# Nanobody edits against a GNAT family N-acetyltransferase

A lone tyrosine stands among the aspartates and glutamates of a mostly helical site on this target, a GNAT family N-acetyltransferase. The binder is a 112-residue nanobody (VHH).

Target sequence: MHGVTRVEDDAERADALDVRYAVFVDEQGVPEDVEVDEHEADATHYVAYVDGNPVGAARYREHDDETVKVERVAVRESHRGEGWGAHLMDAVETDAREAGYERAVLHAQTPVVGFYEARGYEVIGETFEEAGIPHVEMAKPL

Starting design: EVQLVESGGGLVQAGGSLRLSCVASGITVDGAVMAWYRQPPGNERDWVATIITKRIFYADSVKGRFTVSRDNAKNTLYLQMNSLEPEDTATYYCWDISRNIWGQGTLVTVSS

Backbone model:
């Protein structure tokens, strides 16, 4: 397995969550009860593989009739800088567009705002804290 | 229908041990992403542990004292609780994260 896939079974779901726990809970100190929330079952999930090993994850959910919320974008430290964040975002944006959504929104951690700006996202609000980490809200037409 | 049923709660003295069980039906615990949470009296639910495949993540407050395991033959998730303290008093729940299904809980009371 190599590349990004939409989660379709329990094994892929576990792989996506393993990445998110490693990045958000272990590395960043996000409380587990914040990281795993009520949207977990309703969201569409993605996992990235390198030679069968999960290295990245993302999810999106409906925000409103026209808008998806992109969340939980994570890449294992060992594979950062290799384009996996972009591959995950490509999969999310493609699927959301095909599903008929016209807009994507997300809360970007402030150090990675440039990554989303390079993809055409624009900041649409002021800095705020979420799980003790500074964020800004960003949006992009799909 | 997916159901989770916790058992094994009860009254135990400080320093004691207790093993909780979460019996699943409608899903196989092997490969499921599952967690233990607890709700102390008058407080919000607190995370205890999560099992993802064979990796297990523990809250700092229980590391070294609590152990999660699976018995696939009995389709059961276990929480082994050792060196219990009065602050471990709570109703304990198991949770299937992917399906957002909770058990009804089992009460653990740790006396001084």
């Amino acid at each position: 397995m190599h590349g990004v896939t939409r989660v379709e079974d329990d094994a892929e779901r576990a792989d996506a969550l393993d990445v998110r726990y490693a990045v958000f809970v272990d590395e960043q100190g996000v409380p587990e009860d914040v990281e795993v929330d009520e949207h977990e079952a309703d969201a569409t999930h993605y996992v990235a593989y390198v030679d069968g090993n999960p290295v990245g994850a993302a999810r999106y959910r409906e925000h409103d009739d026209e808008t998806v919320k992109v969340e939980r974008v994570a890449v294992r430290e060992s594979h950062r800088g290799e384009g996996w964040g972009a591959h995950l975002m490509d999969a999310v944006e493609t699927d959301a567009r095909e599903a008929g959504y016209e807009r994507a929104v997300l809360h970007a951690q402030t150090p990675v705002v440039g990554f989303y700006e390079a993809r055409g996202y624009e900041v649409i609000g002021e800095t705020f804290e979420e799980a003790g980490i500074p964020h800004v809200e960003m949006a992009k037409p799909l | 229908e997916v159901q989770l049923v916790e058992s094994g709660g009860g009254l135990v003295q400080a320093g004691g041990s207790l093993r909780l069980s979460c019996v699943a039906s409608g899903i196989t615990v092997d490969g499921a992403v599952m967690a233990w949470y607890r709700q102390p009296p008058g407080n919000e639910r607190d995370w205890v542990a999560t099992i993802i495949t064979k990796r297990i993540f523990y809250a700092d407050s229980v590391k070294g004292r609590f152990t999660v395991s699976r018995d696939n033959a009995k389709n059961t998730l276990y929480l082994q609780m050792n060196s219990l303290e009065p602050e471990d008093t709570a109703t304990y729940y198991c949770w299937d994260i992917s399906r957002n299904i909770w058990g009804q809980g089992t009460l653990v009371t740790v006396s001084s």

All structures and outcomes here come from computation, and none has been measured in an experiment. Numbering runs sequentially along each chain and follows no antibody scheme. Each candidate is made from the working design, the best one so far, and compared with it.

## CDR2 and its CDR1 neighbor

T50I, in CDR2, greatly increases predicted affinity and enters the working design. The binder's Thr50 hydrogen-bonds to and rests against target Tyr21, whereas Ile50 lies against target Asp33. Nearby, binder Trp47 gains contact with target Asp33, and binder Phe57 with target Glu32. Binder Arg55 trades its salt bridge to target Asp18 for one to Asp26. Better packing around Glu32 and Asp33 plausibly outweighs the lost hydrogen bonds, including one from binder Tyr37 to Glu32.

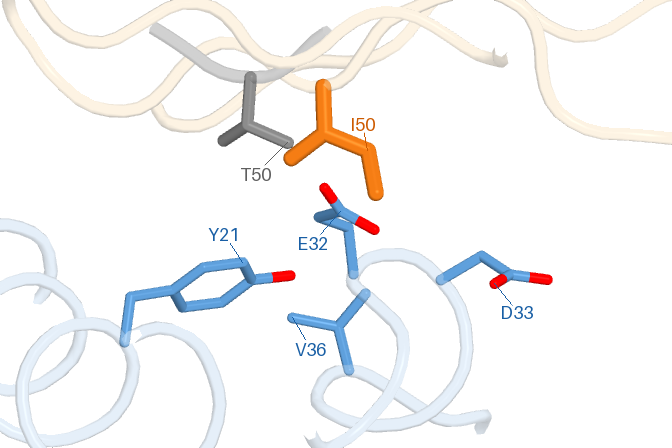
T50I beside target Tyr21, Glu32 and Asp33, with the old side chain gray, the new one orange and target residues blue. The close-ups each come from a single predicted structure, whose polar contacts are dashed; the text counts only contacts that most of the models share.

Pairing V33F in CDR1 with I50R sends computed binding sharply down. In the working design, Val33 sits against target Ala14 and Leu17, and Ile50 against target Asp33. The candidate has no reliable modelled pose. Crowding by the larger side chains is possible, but neither edit can be singled out.

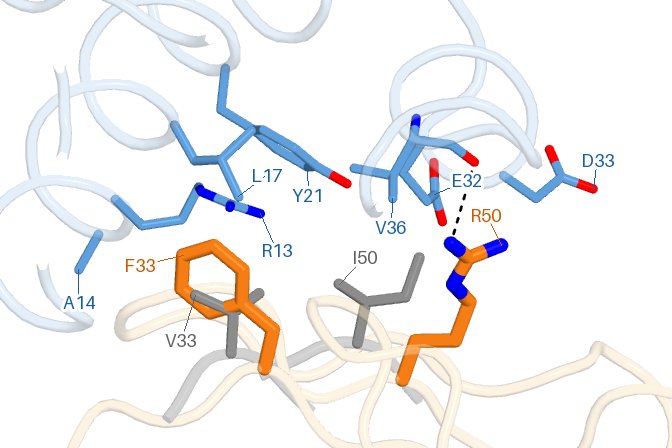
V33F and I50R, with target residues including Ala14, Leu17, Tyr21 and Asp33.

## CDR3 near target Val36

I97E is computed to be highly unfavorable. Binder Ile97 covers target Val36 and Glu40, while the glutamate pairs with target Arg13. The pose shifts, and binder Val33 leaves target Ala14 and Leu17 for Asp10 and Arg13. A new salt bridge apparently cannot repay the lost nonpolar packing.

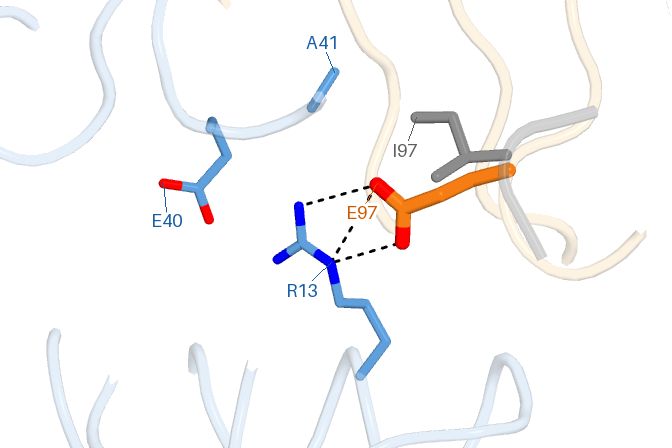
I97E near target Arg13, Glu40 and Ala41, with the old binder laid onto the new pose.

## Around target Tyr21 and the CDR1 edge

With I50T and I52T together in CDR2, predicted affinity decreases steeply. Binder position 50 gives up target Asp33 and only grazes Leu17 and Val36, while position 52 moves from target Leu17 and Tyr21 to Ala14. The pose shifts here too, suggesting that the smaller, more polar threonines cannot hold CDR2 in place.

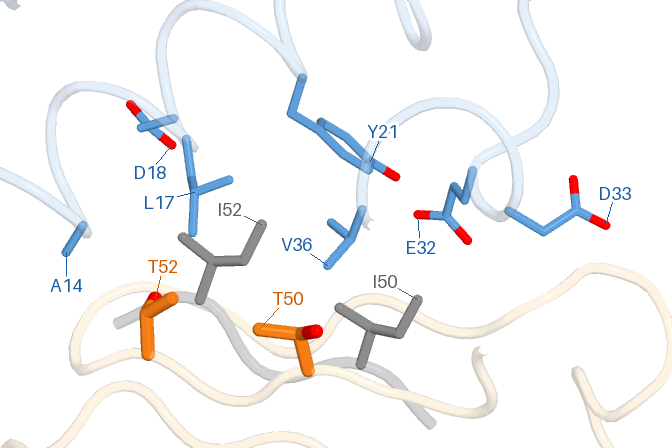
I50T and I52T, with target residues including Ala14, Leu17, Tyr21 and Asp33.

The combination of G31F in CDR1 and F57K in CDR2 is predicted to weaken binding greatly. Binder Gly31 brushes target Asp10, and phenylalanine adds only faint contact with Ala11 and Ala14. Binder Lys57 keeps target Glu32 but loses Tyr21, and binder Ile50 slips from target Asp33 to Glu32. Losing the contact between two aromatic rings may be the cause, though this candidate does not separate the edits.

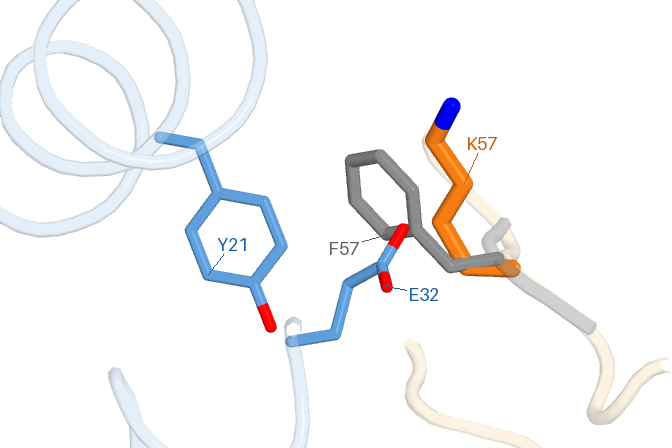
F57K beside target Tyr21 and Glu32.

Computed binding goes far down with I50M. The binder's Ile50 rests on target Asp33, but with methionine the complex cannot be placed with confidence. Hydrophobicity alone seems insufficient, and isoleucine's compact, branched shape may matter.

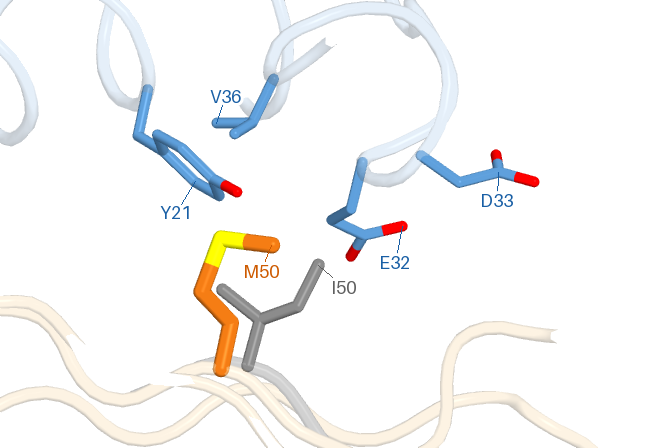
I50M with target Tyr21, Glu32, Asp33 and Val36.

R55G, in CDR2, brings a large decrease in predicted affinity. Glycine removes the side chain that pairs with target Asp26, and no dependable pose emerges. Both the missing charge and a more flexible loop could contribute.

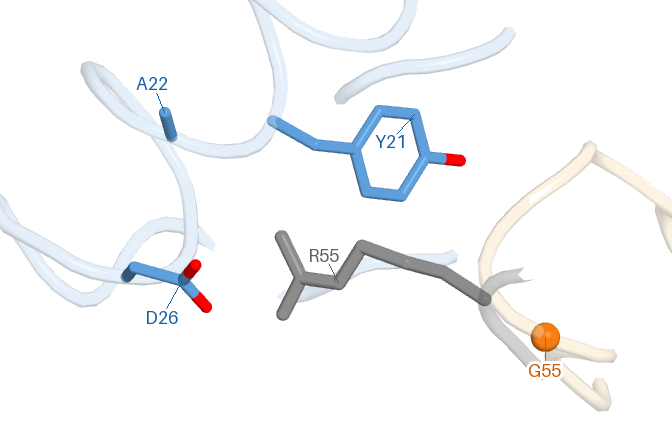
R55G near target Tyr21, Ala22 and Asp26.

On its own, I52T is computed to be strongly unfavorable. Binder position 52 again leaves target Leu17 and Tyr21 for Ala14, and as the pose shifts, binder Ile50 loses target Asp33. This edit is therefore enough for a large loss without I50T, probably because the leucine and tyrosine need a fuller nonpolar partner.

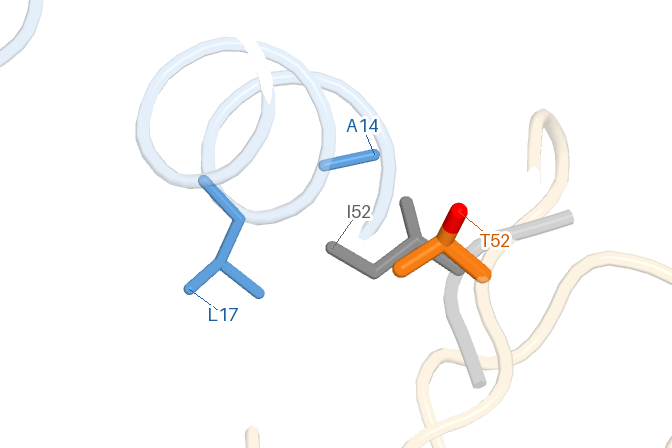
I52T beside target Ala14 and Leu17, with the old binder laid onto the new pose.

## CDR3 near target Asp10 and Arg13

R99N is predicted to weaken binding severely. The binder's Arg99 forms a salt bridge with target Asp10, whereas asparagine merely skims target Ala41. A short, neutral amide presumably lacks both the reach and the charge for that pairing.

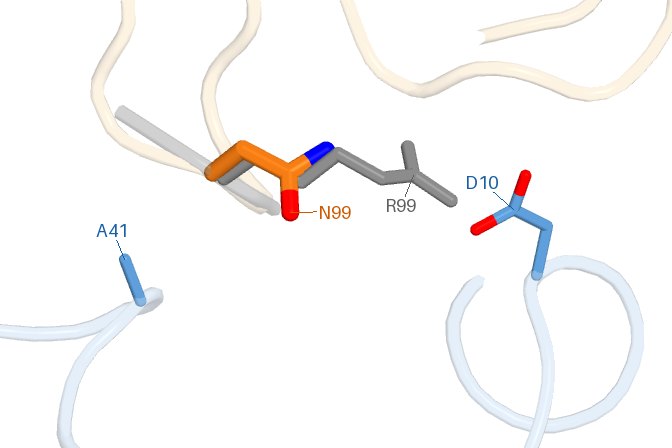
R99N with target Asp10 and Ala41.

Predicted affinity decreases with S98W. Binder Ser98 touches target Arg13 and hydrogen-bonds to it. Tryptophan spreads over target Val7, Arg13 and His45 but loses that bond, so the small hydroxyl appears to be worth more than the added surface.

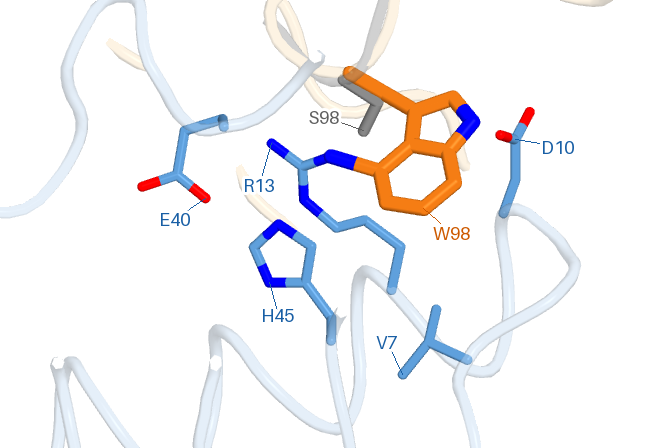
S98W among target residues including Val7, Arg13 and His45.

## The target's Asp10 helix and its surroundings

Together, G31H in CDR1 and T53H in CDR2 are predicted to strengthen binding, and both join the working design. Where glycine hardly reaches target Asp10, binder His31 lies against Asp10 and Ala11. Binder Thr53 only grazes target Ala14 and Asp18, while His53 rests on Ala14 and hydrogen-bonds to target Asp15, including its backbone. Both edits seem to fill loose parts of the interface, and neither can take the credit alone.

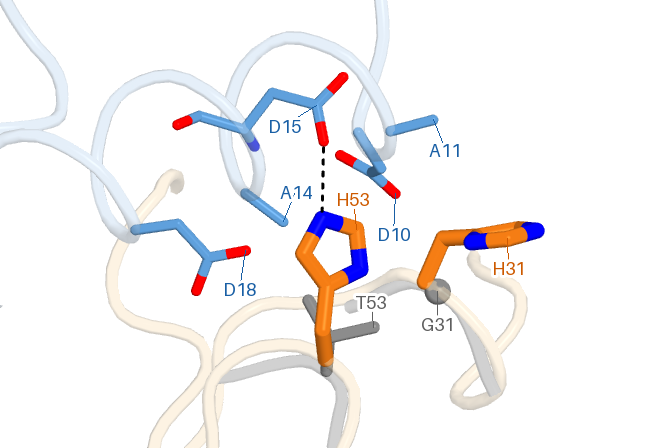
G31H and T53H along target Asp10, Ala11, Ala14, Asp15 and Asp18.

Reversing a CDR3 charge with R99E drives computed binding far down. The salt bridge to target Asp10 gives way to two neighboring negative charges, which likely repel. Binder Ser98 also loses its hydrogen bond to target Arg13.

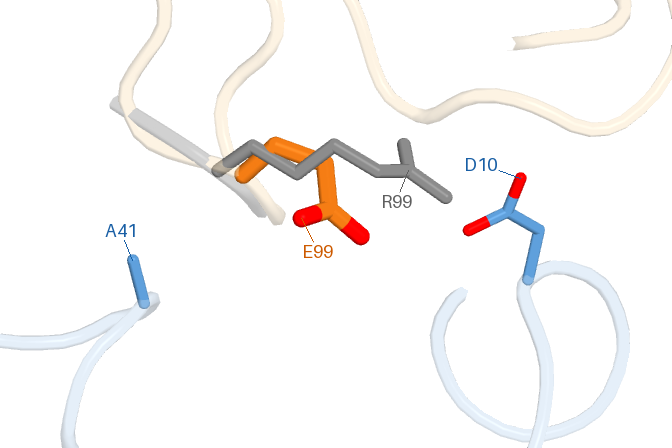
R99E near target Asp10 and Ala41.

## Target Asp26 and Val36

For R55Y, in CDR2, predicted affinity decreases sharply. Tyrosine cannot reproduce the arginine's salt bridge to target Asp26, and the pose is too uncertain to interpret. Since glycine and a bulky ring both fare poorly, the charge pair is probably what matters.

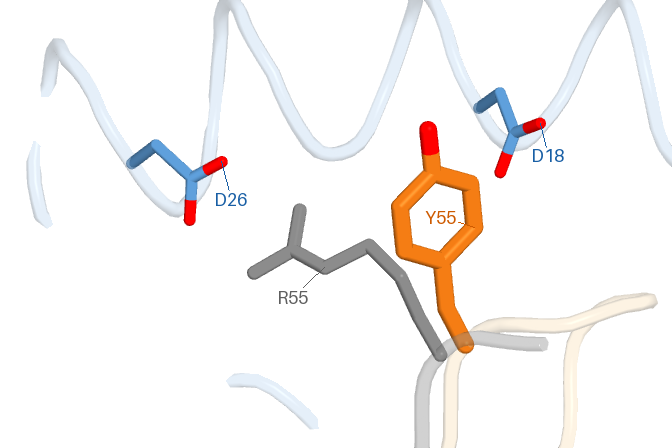
R55Y near target Asp18 and Asp26, with the variant laid onto the earlier design's pose.

The CDR3 edit I97V is computed to be unfavorable. Valine keeps contact with target Val36 and Glu40, and binder Trp95 now also meets Val36, but binder Ile50 loses target Asp33. Removing a single carbon may change how the rest of the binder sits.

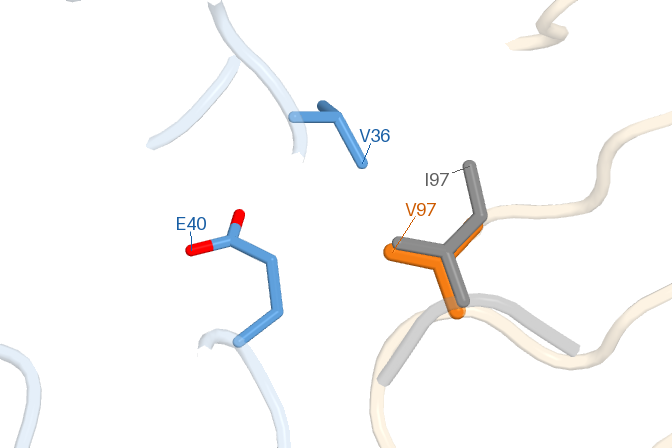
I97V beside target Val36 and Glu40.

## CDR1 and CDR3 at target Asp10

R99K is predicted to weaken binding by a wide margin. Lysine forms a salt bridge with target Asp10 just as arginine does, so the contacts do not explain the loss. Arginine's broader guanidinium group may offer a better geometry.

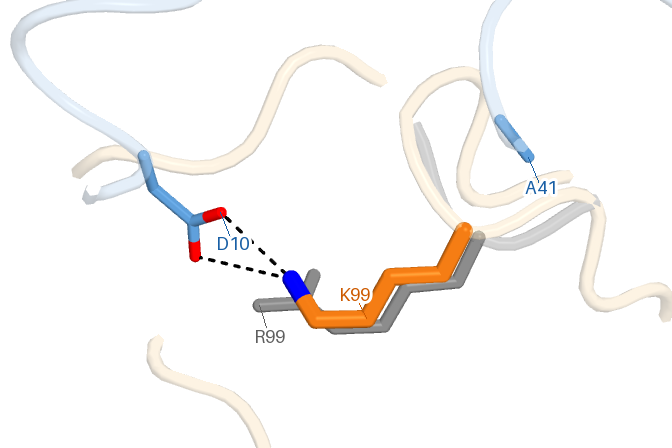
R99K beside target Asp10 and Ala41.

Computed binding goes up with H31V in CDR1, and the working design takes the edit. Binder His31 touches target Asp10 and Ala11, while valine keeps only Asp10. The gain is not evident from these contacts, though a compact side chain may fit more easily against the helix.

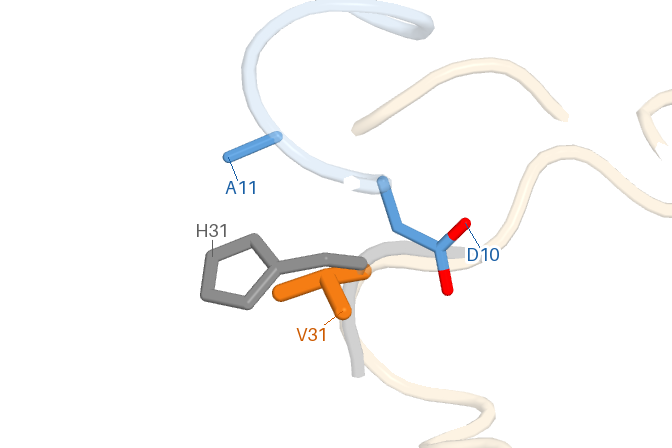
H31V with target Asp10 and Ala11.

R99Y greatly decreases predicted affinity. The binder loses its salt bridge to target Asp10, and tyrosine makes only glancing contact with that residue and target Ala41. Aromatic bulk appears to be no substitute for arginine here.

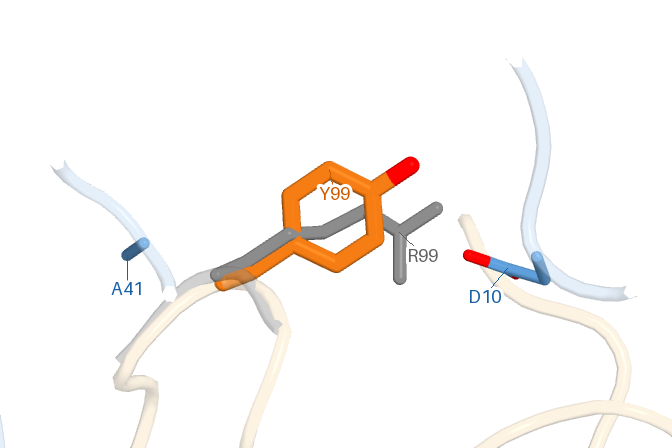
R99Y near target Asp10 and Ala41.

## The whole interface

The best design overall carries G31V, T50I and T53H relative to the start. Its predicted affinity is far higher, and its interface is modelled with confidence.

Final design: EVQLVESGGGLVQAGGSLRLSCVASGITVDVAVMAWYRQPPGNERDWVAIIIHKRIFYADSVKGRFTVSRDNAKNTLYLQMNSLEPEDTATYYCWDISRNIWGQGTLVTVSS

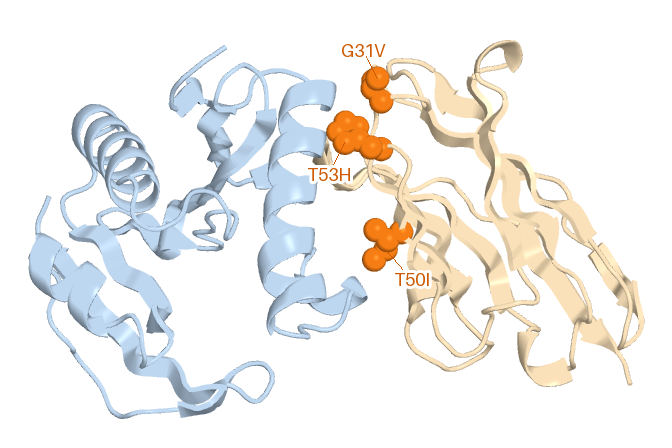
The whole final complex, with the target pale blue, the binder pale orange and the side chains that differ from the start as orange spheres.

The predictions favor a nonpolar center on the binder, despite the site's acidity. Isoleucine is preferred at binder position 50 against target Asp33, at 52 against target Leu17 and Tyr21, and at 97 against target Val36 and Glu40. Binder Val33 and Phe57 extend this surface, though each is edited only as part of a pair.

Around that center, the predictions favor specific polar partners: binder Arg55 for target Asp26, binder Arg99 for target Asp10, and binder Ser98 for target Arg13. Valine is preferred over histidine at binder position 31. Binder His53 hydrogen-bonds to target Asp15 and Asp18 in the final model, although its contribution is never isolated.

The computed results argue against shortening the central isoleucines or making them polar, placing methionine at 50, or putting tryptophan at 98. They also favor keeping both arginines, and at position 99 even lysine is predicted to fall far short.